# Interface edits in a minibinder against a Thermococci PRC-barrel protein

The starting design is a 93-residue minibinder that lays a short strand alongside a strand of its target, a PRC-barrel domain-containing protein from Thermococci.

Target sequence: MVMRLSAIYGKQIYNTKGNYVGYVDEVLIEIDQGCGRVLALVLPGEKVGVPYDRVTAIGDIILVRAKEE

Starting design: GLLNLSEPRDLGISFDENGNLRYLLVKQYVGLVNSAKSPSEFREKLLEKLRRKRSKSSGRVRRRYSRIIRIVEKLSDEKIERVFELMKRIINQ

A model of the two together, with the target as the first chain:
Amino acid sequence: MVMRLSAIYGKQIYNTKGNYVGYVDEVLIEIDQGCGRVLALVLPGEKVGVPYDRVTAIGDIILVRAKEE
Amino acid sequence: GLLNLSEPRDLGISFDENGNLRYLLVKQYVGLVNSAKSPSEFREKLLEKLRRKRSKSSGRVRRRYSRIIRIVEKLSDEKIERVFELMKRIINQ
């Protein structure tokens, strides 16, 4: 499902174990041959992000797979 | 896990050796893109932002800003227009 980028900022991120991961502070786009795709959701404060391929659902919150589930 | 984003987070934008846009932190550039009225104005605003970021940086990060600034300064008018249009599409999706 593709969502407008403006709607994703600030959404809370939880993993599939129910743990709070952070909120969307920024979005990292990778461009290849004029086409952009979301590579990662950037977390606040630290220089880390959630790889976009771990996102399982986006609604009022963002659900991501837990590490090594 | 989590990705290490130190380089993307520090710079917010990157280009390949041919001057093509490779990575973008979107939120940082929304205001700049929406306020620019032409590709020429876009280049001016982008350089101003990058030079300001460089002035607040040191070491390796400062050198990387200098490389990006040189790339943007040397982009042809055609290439800067393509970057501007691409960033508008990304931001407005």

Binder Arg22, Leu24 and Val26 form main-chain hydrogen bonds with target Ile31, Ile29 and Val27, respectively. The binder's N-terminal loop pairs with target Lys47 and Gly49 and covers nearby hydrophobic residues, while binder Leu86 and Ile90 reach target Ile31 from the C-terminal helix.

All structures and effects on binding described here come from a computational model's assessment of the interface, not from measurement. Each variant makes one edit to the template, the best binder up to that point.

## G1E

Binder Gly1 only grazes target Gly49, Pro51, Arg54 and Lys67. Replacing it with glutamate leaves predicted binding essentially unchanged, and the starting design remains the template. Glu1 rests against target Arg54 and Lys67, but complementary charges may be worth little at a flexible chain end.

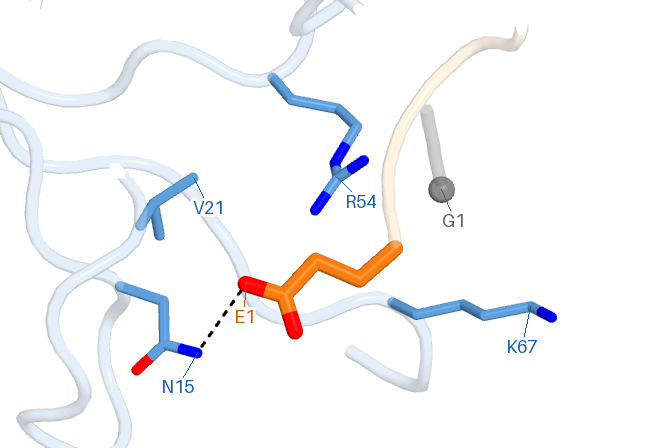
G1E with the old side chain in gray, the new one in orange, and target Asn15, Val21, Arg54 and Lys67 in blue. These views use one predicted model apiece and draw its polar contacts as dashes; the discussion ignores those that don't recur across predictions.

## L21R

Arginine replaces binder Leu21, a loop residue that leans on target Ile31. The variant ranks far lower. It cannot be placed on the target with confidence, so its contacts are unknown. A charged group is probably a poor substitute for leucine against this hydrophobic surface.

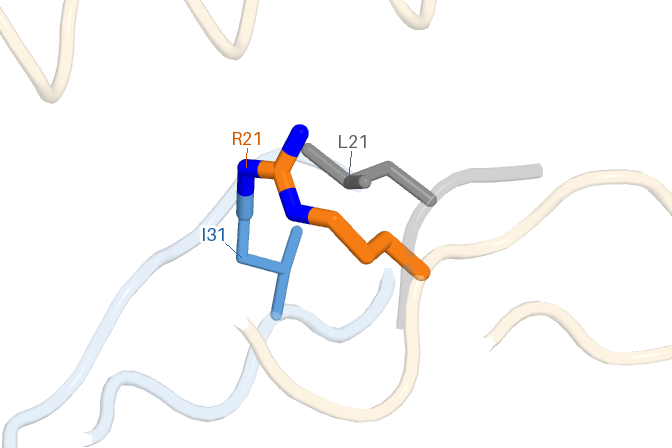
L21R beside target Ile31.

## L86E

Binder Leu86, which meets target Ile31 from the C-terminal helix, becomes glutamate. The modelled interaction stays about as strong, and the edit is not kept. Glu86 makes only glancing contact with target Ile31 and Gly34, suggesting that the leucine's packing contributes little.

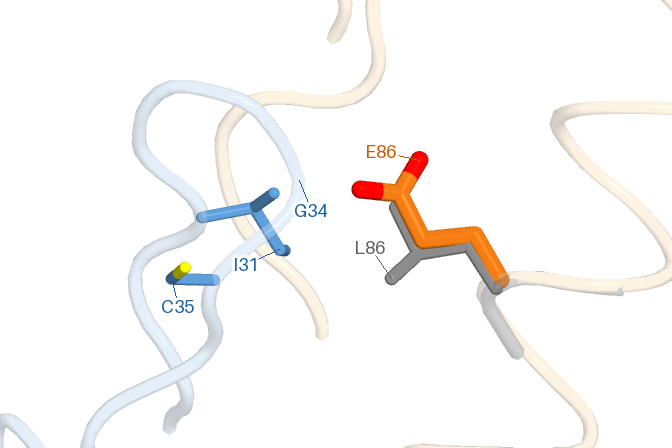
L86E with target Ile31, Gly34 and Cys35.

## R22K

In the binder's pairing strand, Arg22 bonds through its backbone to target Ile31. With lysine here, the design ranks about level with the template, which stands. Lys22 preserves both the hydrogen bond and the positive charge, so the exchange probably alters little.

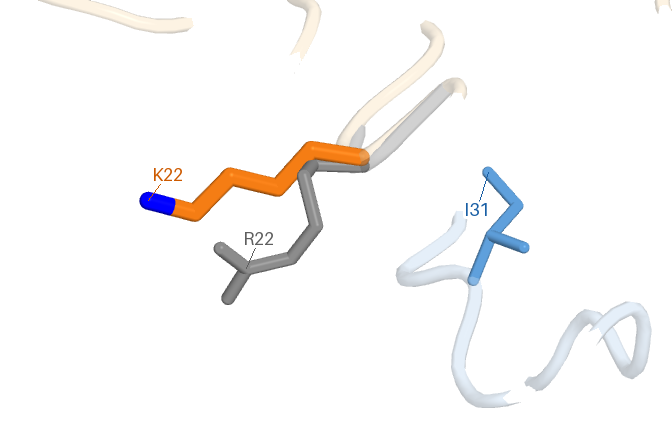
R22K next to target Ile31.

## R22Y

Tyrosine takes the place of binder Arg22, the main-chain partner of target Ile31. This is predicted to weaken binding. The hydrogen bond survives, while neighbouring binder Tyr23 loses contact with target Glu30. A rigid aromatic ring may be awkward here, although the contacts do not establish the cause.

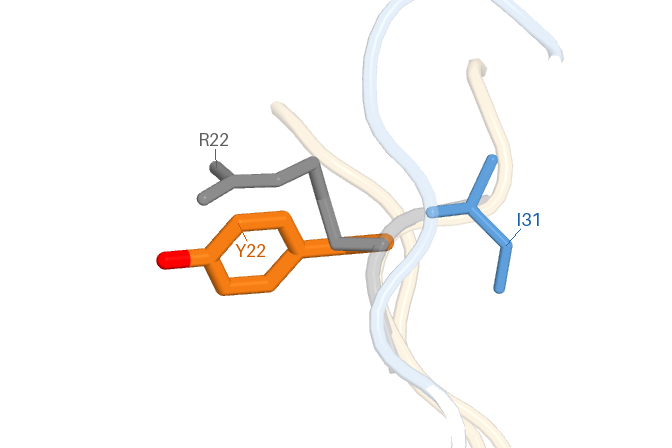
R22Y shown with target Ile31.

## K88R

Binder Lys88, in the C-terminal helix, has no persistent contact with the target. Changing it to arginine has no appreciable effect on predicted binding, and the template is retained. Arg88 also stays out of the interface, which likely explains the result.

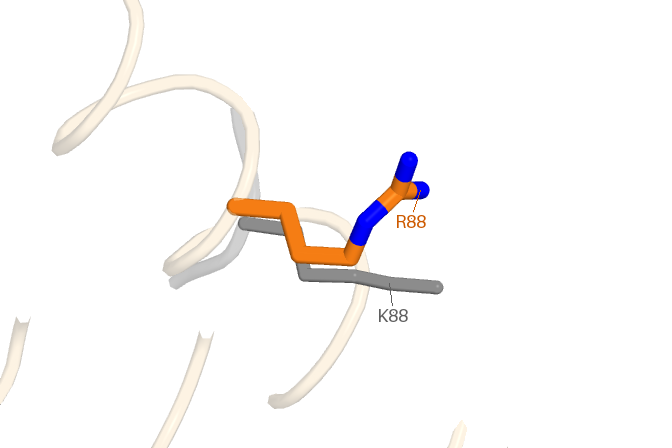
K88R, with no target residue near enough to draw.

## G1W

Tryptophan replaces binder Gly1, which lies at the fringe of target Gly49, Pro51, Arg54 and Lys67. The ranking hardly moves, so glycine stays. Trp1 lies against target Val21, Val50 and Lys67. As with glutamate, extra contact from a presumably mobile terminus seems to bring no net benefit.

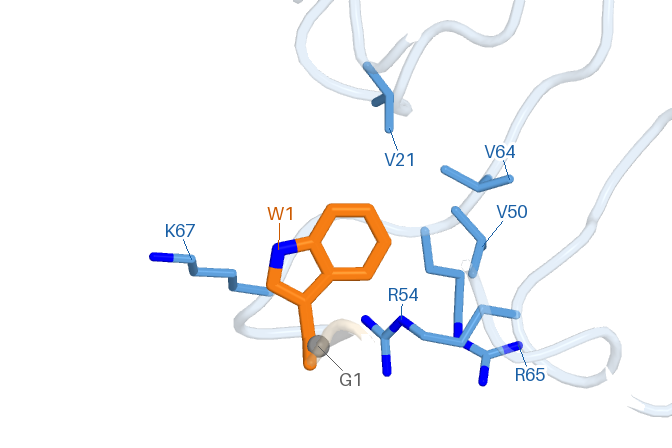
G1W among target Val21, Val50, Arg54, Val64, Arg65 and Lys67.

## L86V

This edit shortens binder Leu86, in contact with target Ile31, to valine. Predicted binding is about the same, and the template is unchanged. Val86 still reaches target Ile31. Binder Arg89 gains a hydrogen bond to the backbone of target Gly34, while binder Gln93 loses its bond to target Leu5. Taken with L86E, this points to a permissive position.

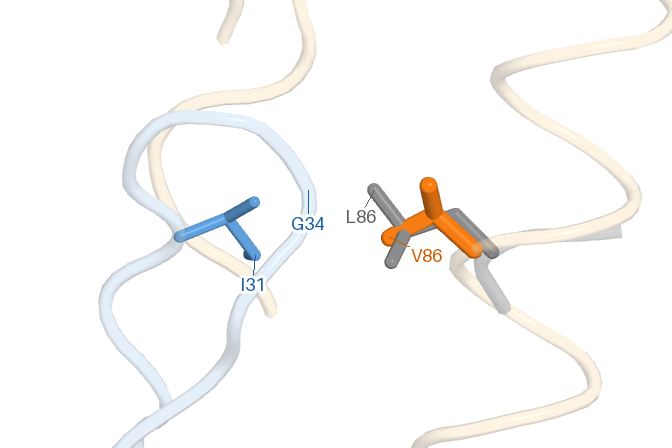
L86V near target Ile31 and Gly34.

## L3I

Binder Leu3 pairs its backbone with target Gly49 and rests on target Pro51. Its isomer isoleucine ranks much the same and is not adopted. Ile3 reproduces both interactions, so the site appears to accept either branching pattern.

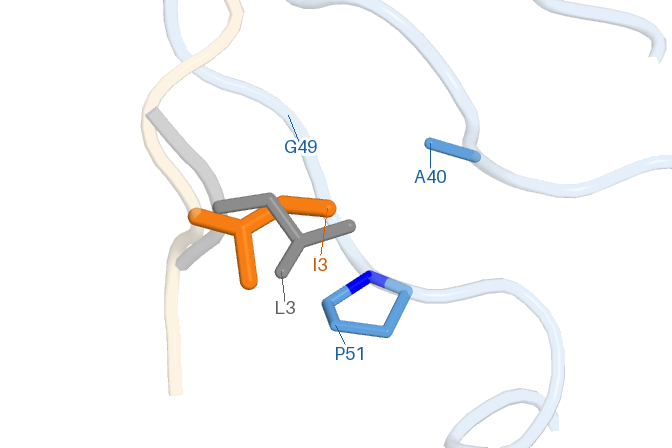
L3I with target Ala40, Gly49 and Pro51.

## R22L

Binder Arg22, hydrogen-bonded through its main chain to target Ile31, becomes leucine. The modelled interaction gets stronger, and this variant becomes the template. Leu22 keeps the bond and adds no target contact. Binder Tyr23 loses its contact with target Glu30, just as in R22Y, so that loss does not account for the opposite outcomes. An uncharged aliphatic side chain may settle the binder's strand better, but the contacts leave the gain unexplained.

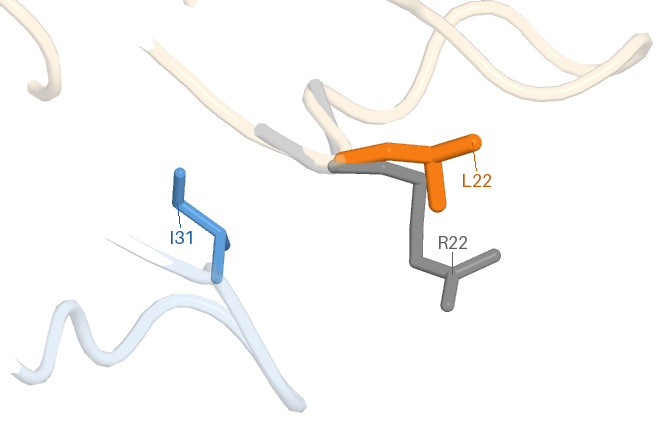
R22L alongside target Ile31.

## L3P

Proline is introduced at binder Leu3, which bonds to target Gly49 and covers target Pro51. The edit is predicted to weaken binding greatly. Pro3 touches target Leu39 instead, binder Leu2 trades target Leu43 and Val50 for Pro51, and binder Leu5 leaves target Gly49. Proline has no amide hydrogen and restricts the backbone, which probably prevents the loop from pairing as before.

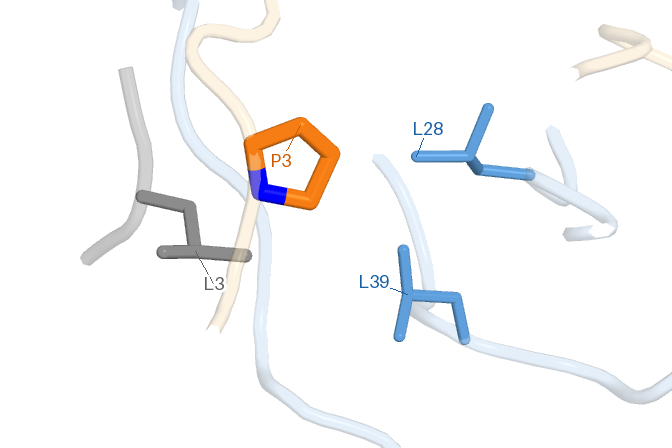
L3P with target Leu28 and Leu39, the old binder superimposed on the new pose.

## N4W

Binder Asn4, a loop residue that just brushes target Lys47, is changed to tryptophan. The variant ranks lower. Trp4 lies against target Val48, binder Leu5 gains packing with target Lys47, and binder Tyr23 picks up target Glu30 and Leu39. These additions do not explain the decline; the loop may prefer a small polar residue here.

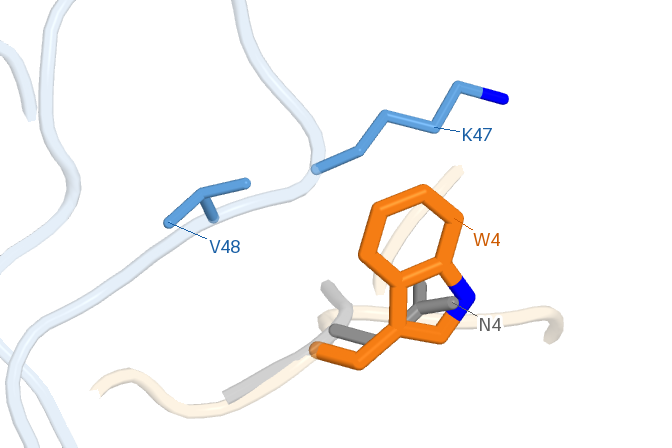
N4W beside target Lys47 and Val48.

## L3S

Serine replaces binder Leu3, the partner of target Gly49 and Pro51. The modelled interaction gets weaker. Ser3 has no lasting target contact, binder Leu2 shifts from target Leu43 and Val50 to Ala40, and binder Leu5 loses target Val42, although binder Tyr23 gains target Glu30 and Leu39. Since serine could still form the backbone bond, a hydrophobic side chain seems necessary to hold the loop in place.

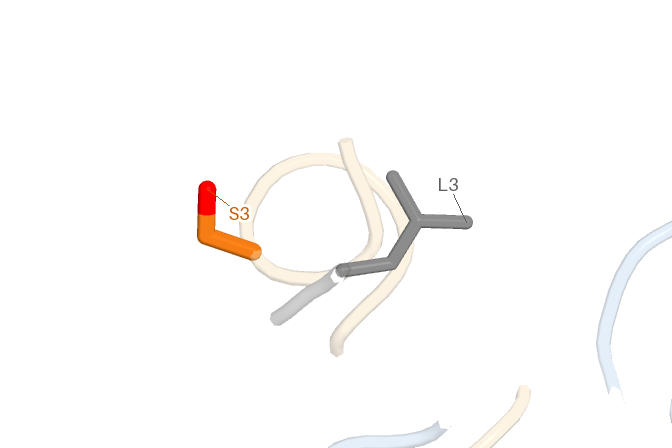
L3S, with the old binder overlaid on the new pose and no target residue close enough to show.

## N4L

Binder Asn4, in marginal contact with target Lys47, becomes leucine. Binding is predicted to weaken. Leu4 presses against target Lys47, and binder Lys27 gains a salt bridge to target Asp25. Again the contacts offer no explanation. Both replacements are larger and more hydrophobic than asparagine, whose polarity or backbone preferences may suit this loop.

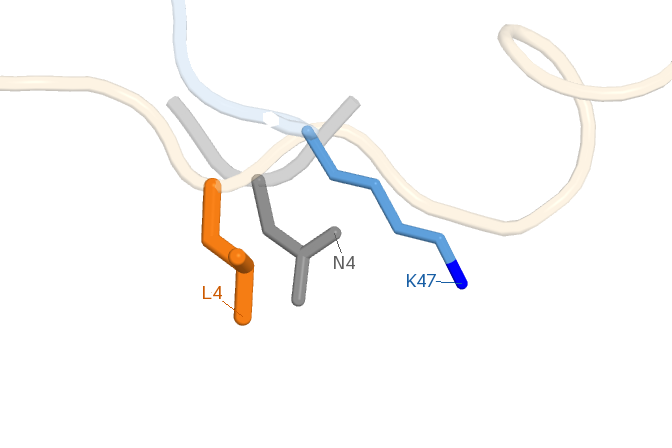
L-leucine in place of asparagine (N4L), shown with target Lys47.

## L24F

Binder Leu24 pairs with target Ile29 through the main chain. Phenylalanine at this position is predicted to strengthen binding, and the edit joins R22L in the template. Phe24 keeps the hydrogen bond and also packs against target Ile29, while binder Ile90 loses contact with target Ile31. The larger ring probably covers this hydrophobic face of the target strand more fully.

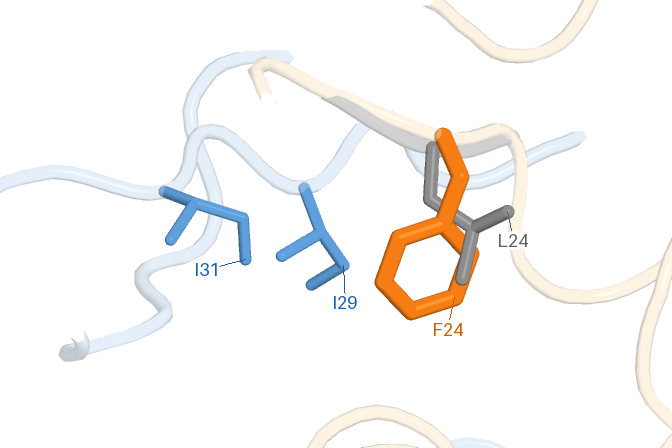
L24F with target Ile29 and Ile31.

## K27E

Binder Lys27 makes backbone hydrogen bonds to target Tyr9 and Glu26 and lies against that tyrosine. Reversing its charge with glutamate leaves the ranking about even, so lysine stays. Glu27 touches both target residues but keeps only the bond to Glu26, and binder Gln28 loses its own bond to that glutamate. Side-chain charge appears to matter little here.

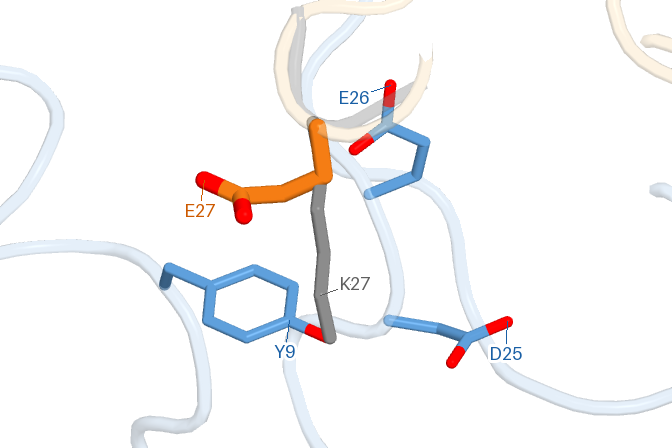
K27E near target Tyr9, Asp25 and Glu26.

## L22F

Phenylalanine replaces binder Leu22, whose backbone bonds to target Ile31. The design ranks far below the template. No reliable binding arrangement emerges, so new contacts cannot be assigned. Together with R22Y, the result suggests that aromatic rings fit poorly here, perhaps more so with binder Phe24 now on the same face of the strand.

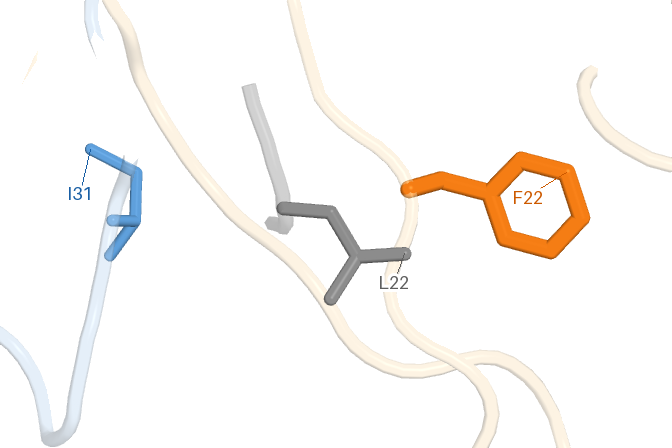
L22F with target Ile31, the variant superimposed on the earlier design's pose.

## L5K

Binder Leu5 nestles against target Val42, Val48 and Gly49 and pairs its backbone with target Lys47. With lysine in its place, the modelled interaction gets weaker. Lys5 holds no stable contact, and binder Leu2 moves from target Leu43, Val48 and Val50 to Leu39, although binder Arg9 gains a bond to the backbone of target Lys47. The cost of burying a charge among valines likely displaces the loop.

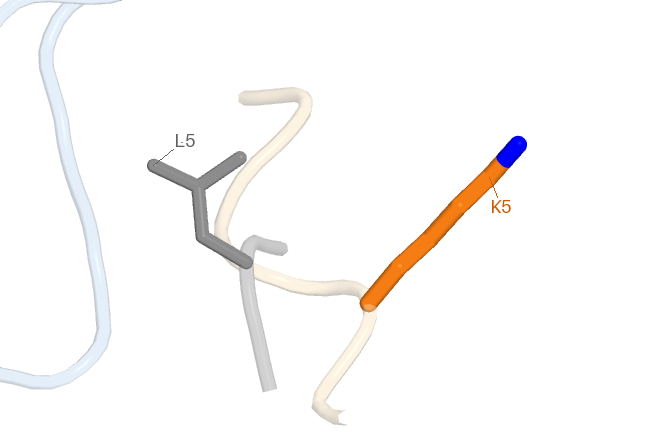
L5K, with the old binder overlaid on the new pose and no target residue within drawing range.

## L25I

Binder Leu25, in the pairing strand against target Glu26 and Leu28, becomes isoleucine. Predicted binding weakens sharply. Ile25 touches the same residues, but binder Val26 and Gln28 lose their backbone hydrogen bonds to target Glu26. New contacts form from binder Lys27 to target Asp25 and from binder Ser6 to target Lys47. Branching close to the backbone may disturb the junction of strand and helix, where target Glu26 appears to cap the binder's helix.

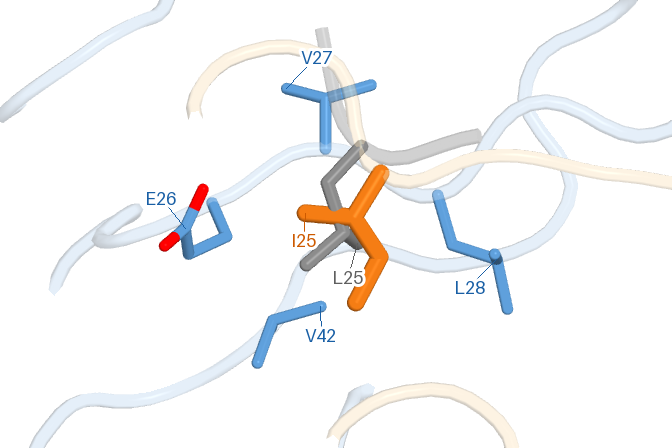
L25I among target Glu26, Val27, Leu28 and Val42.

## The design with R22L and L24F

The best design carries R22L and L24F. It ranks far higher than the starting design, and its interface is predicted with confidence.

Final sequence: GLLNLSEPRDLGISFDENGNLLYFLVKQYVGLVNSAKSPSEFREKLLEKLRRKRSKSSGRVRRRYSRIIRIVEKLSDEKIERVFELMKRIINQ

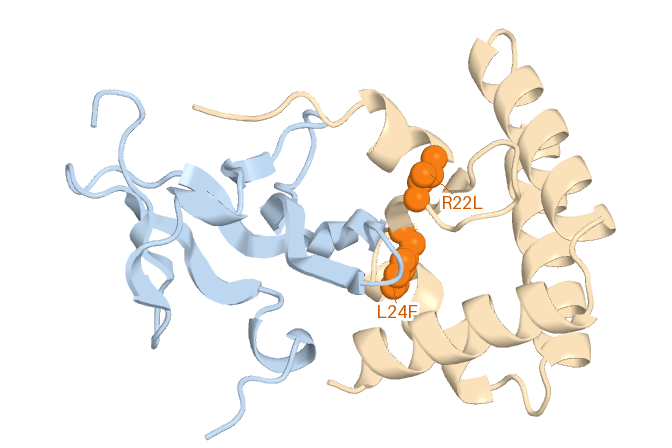
The whole final complex, with the target in pale blue, the binder in pale orange, and the side chains changed by R22L and L24F as orange spheres.

The predictions favor a binder that pairs its backbone with target Val27, Ile29 and Ile31 and covers that strand with hydrophobic side chains. In this binder, that means leucine at position 21 against target Ile31, leucine at 22, and phenylalanine at 24 over target Ile29. Leucine is also favored at 25, where it leaves the following helix able to bond with target Glu26.

The second anchor is the binder's N-terminal loop, with leucine or isoleucine at position 3 on target Pro51, asparagine at 4, and leucine at 5 against target Val42 and Val48. Binder positions 1, 27, 86 and 88 tolerate the edits tried without predicted gain. The predictions disfavor positive charge at binder positions 5 and 21, proline or serine at 3, large hydrophobic residues at 4, aromatic rings at 22, and even the seemingly conservative isoleucine at 25.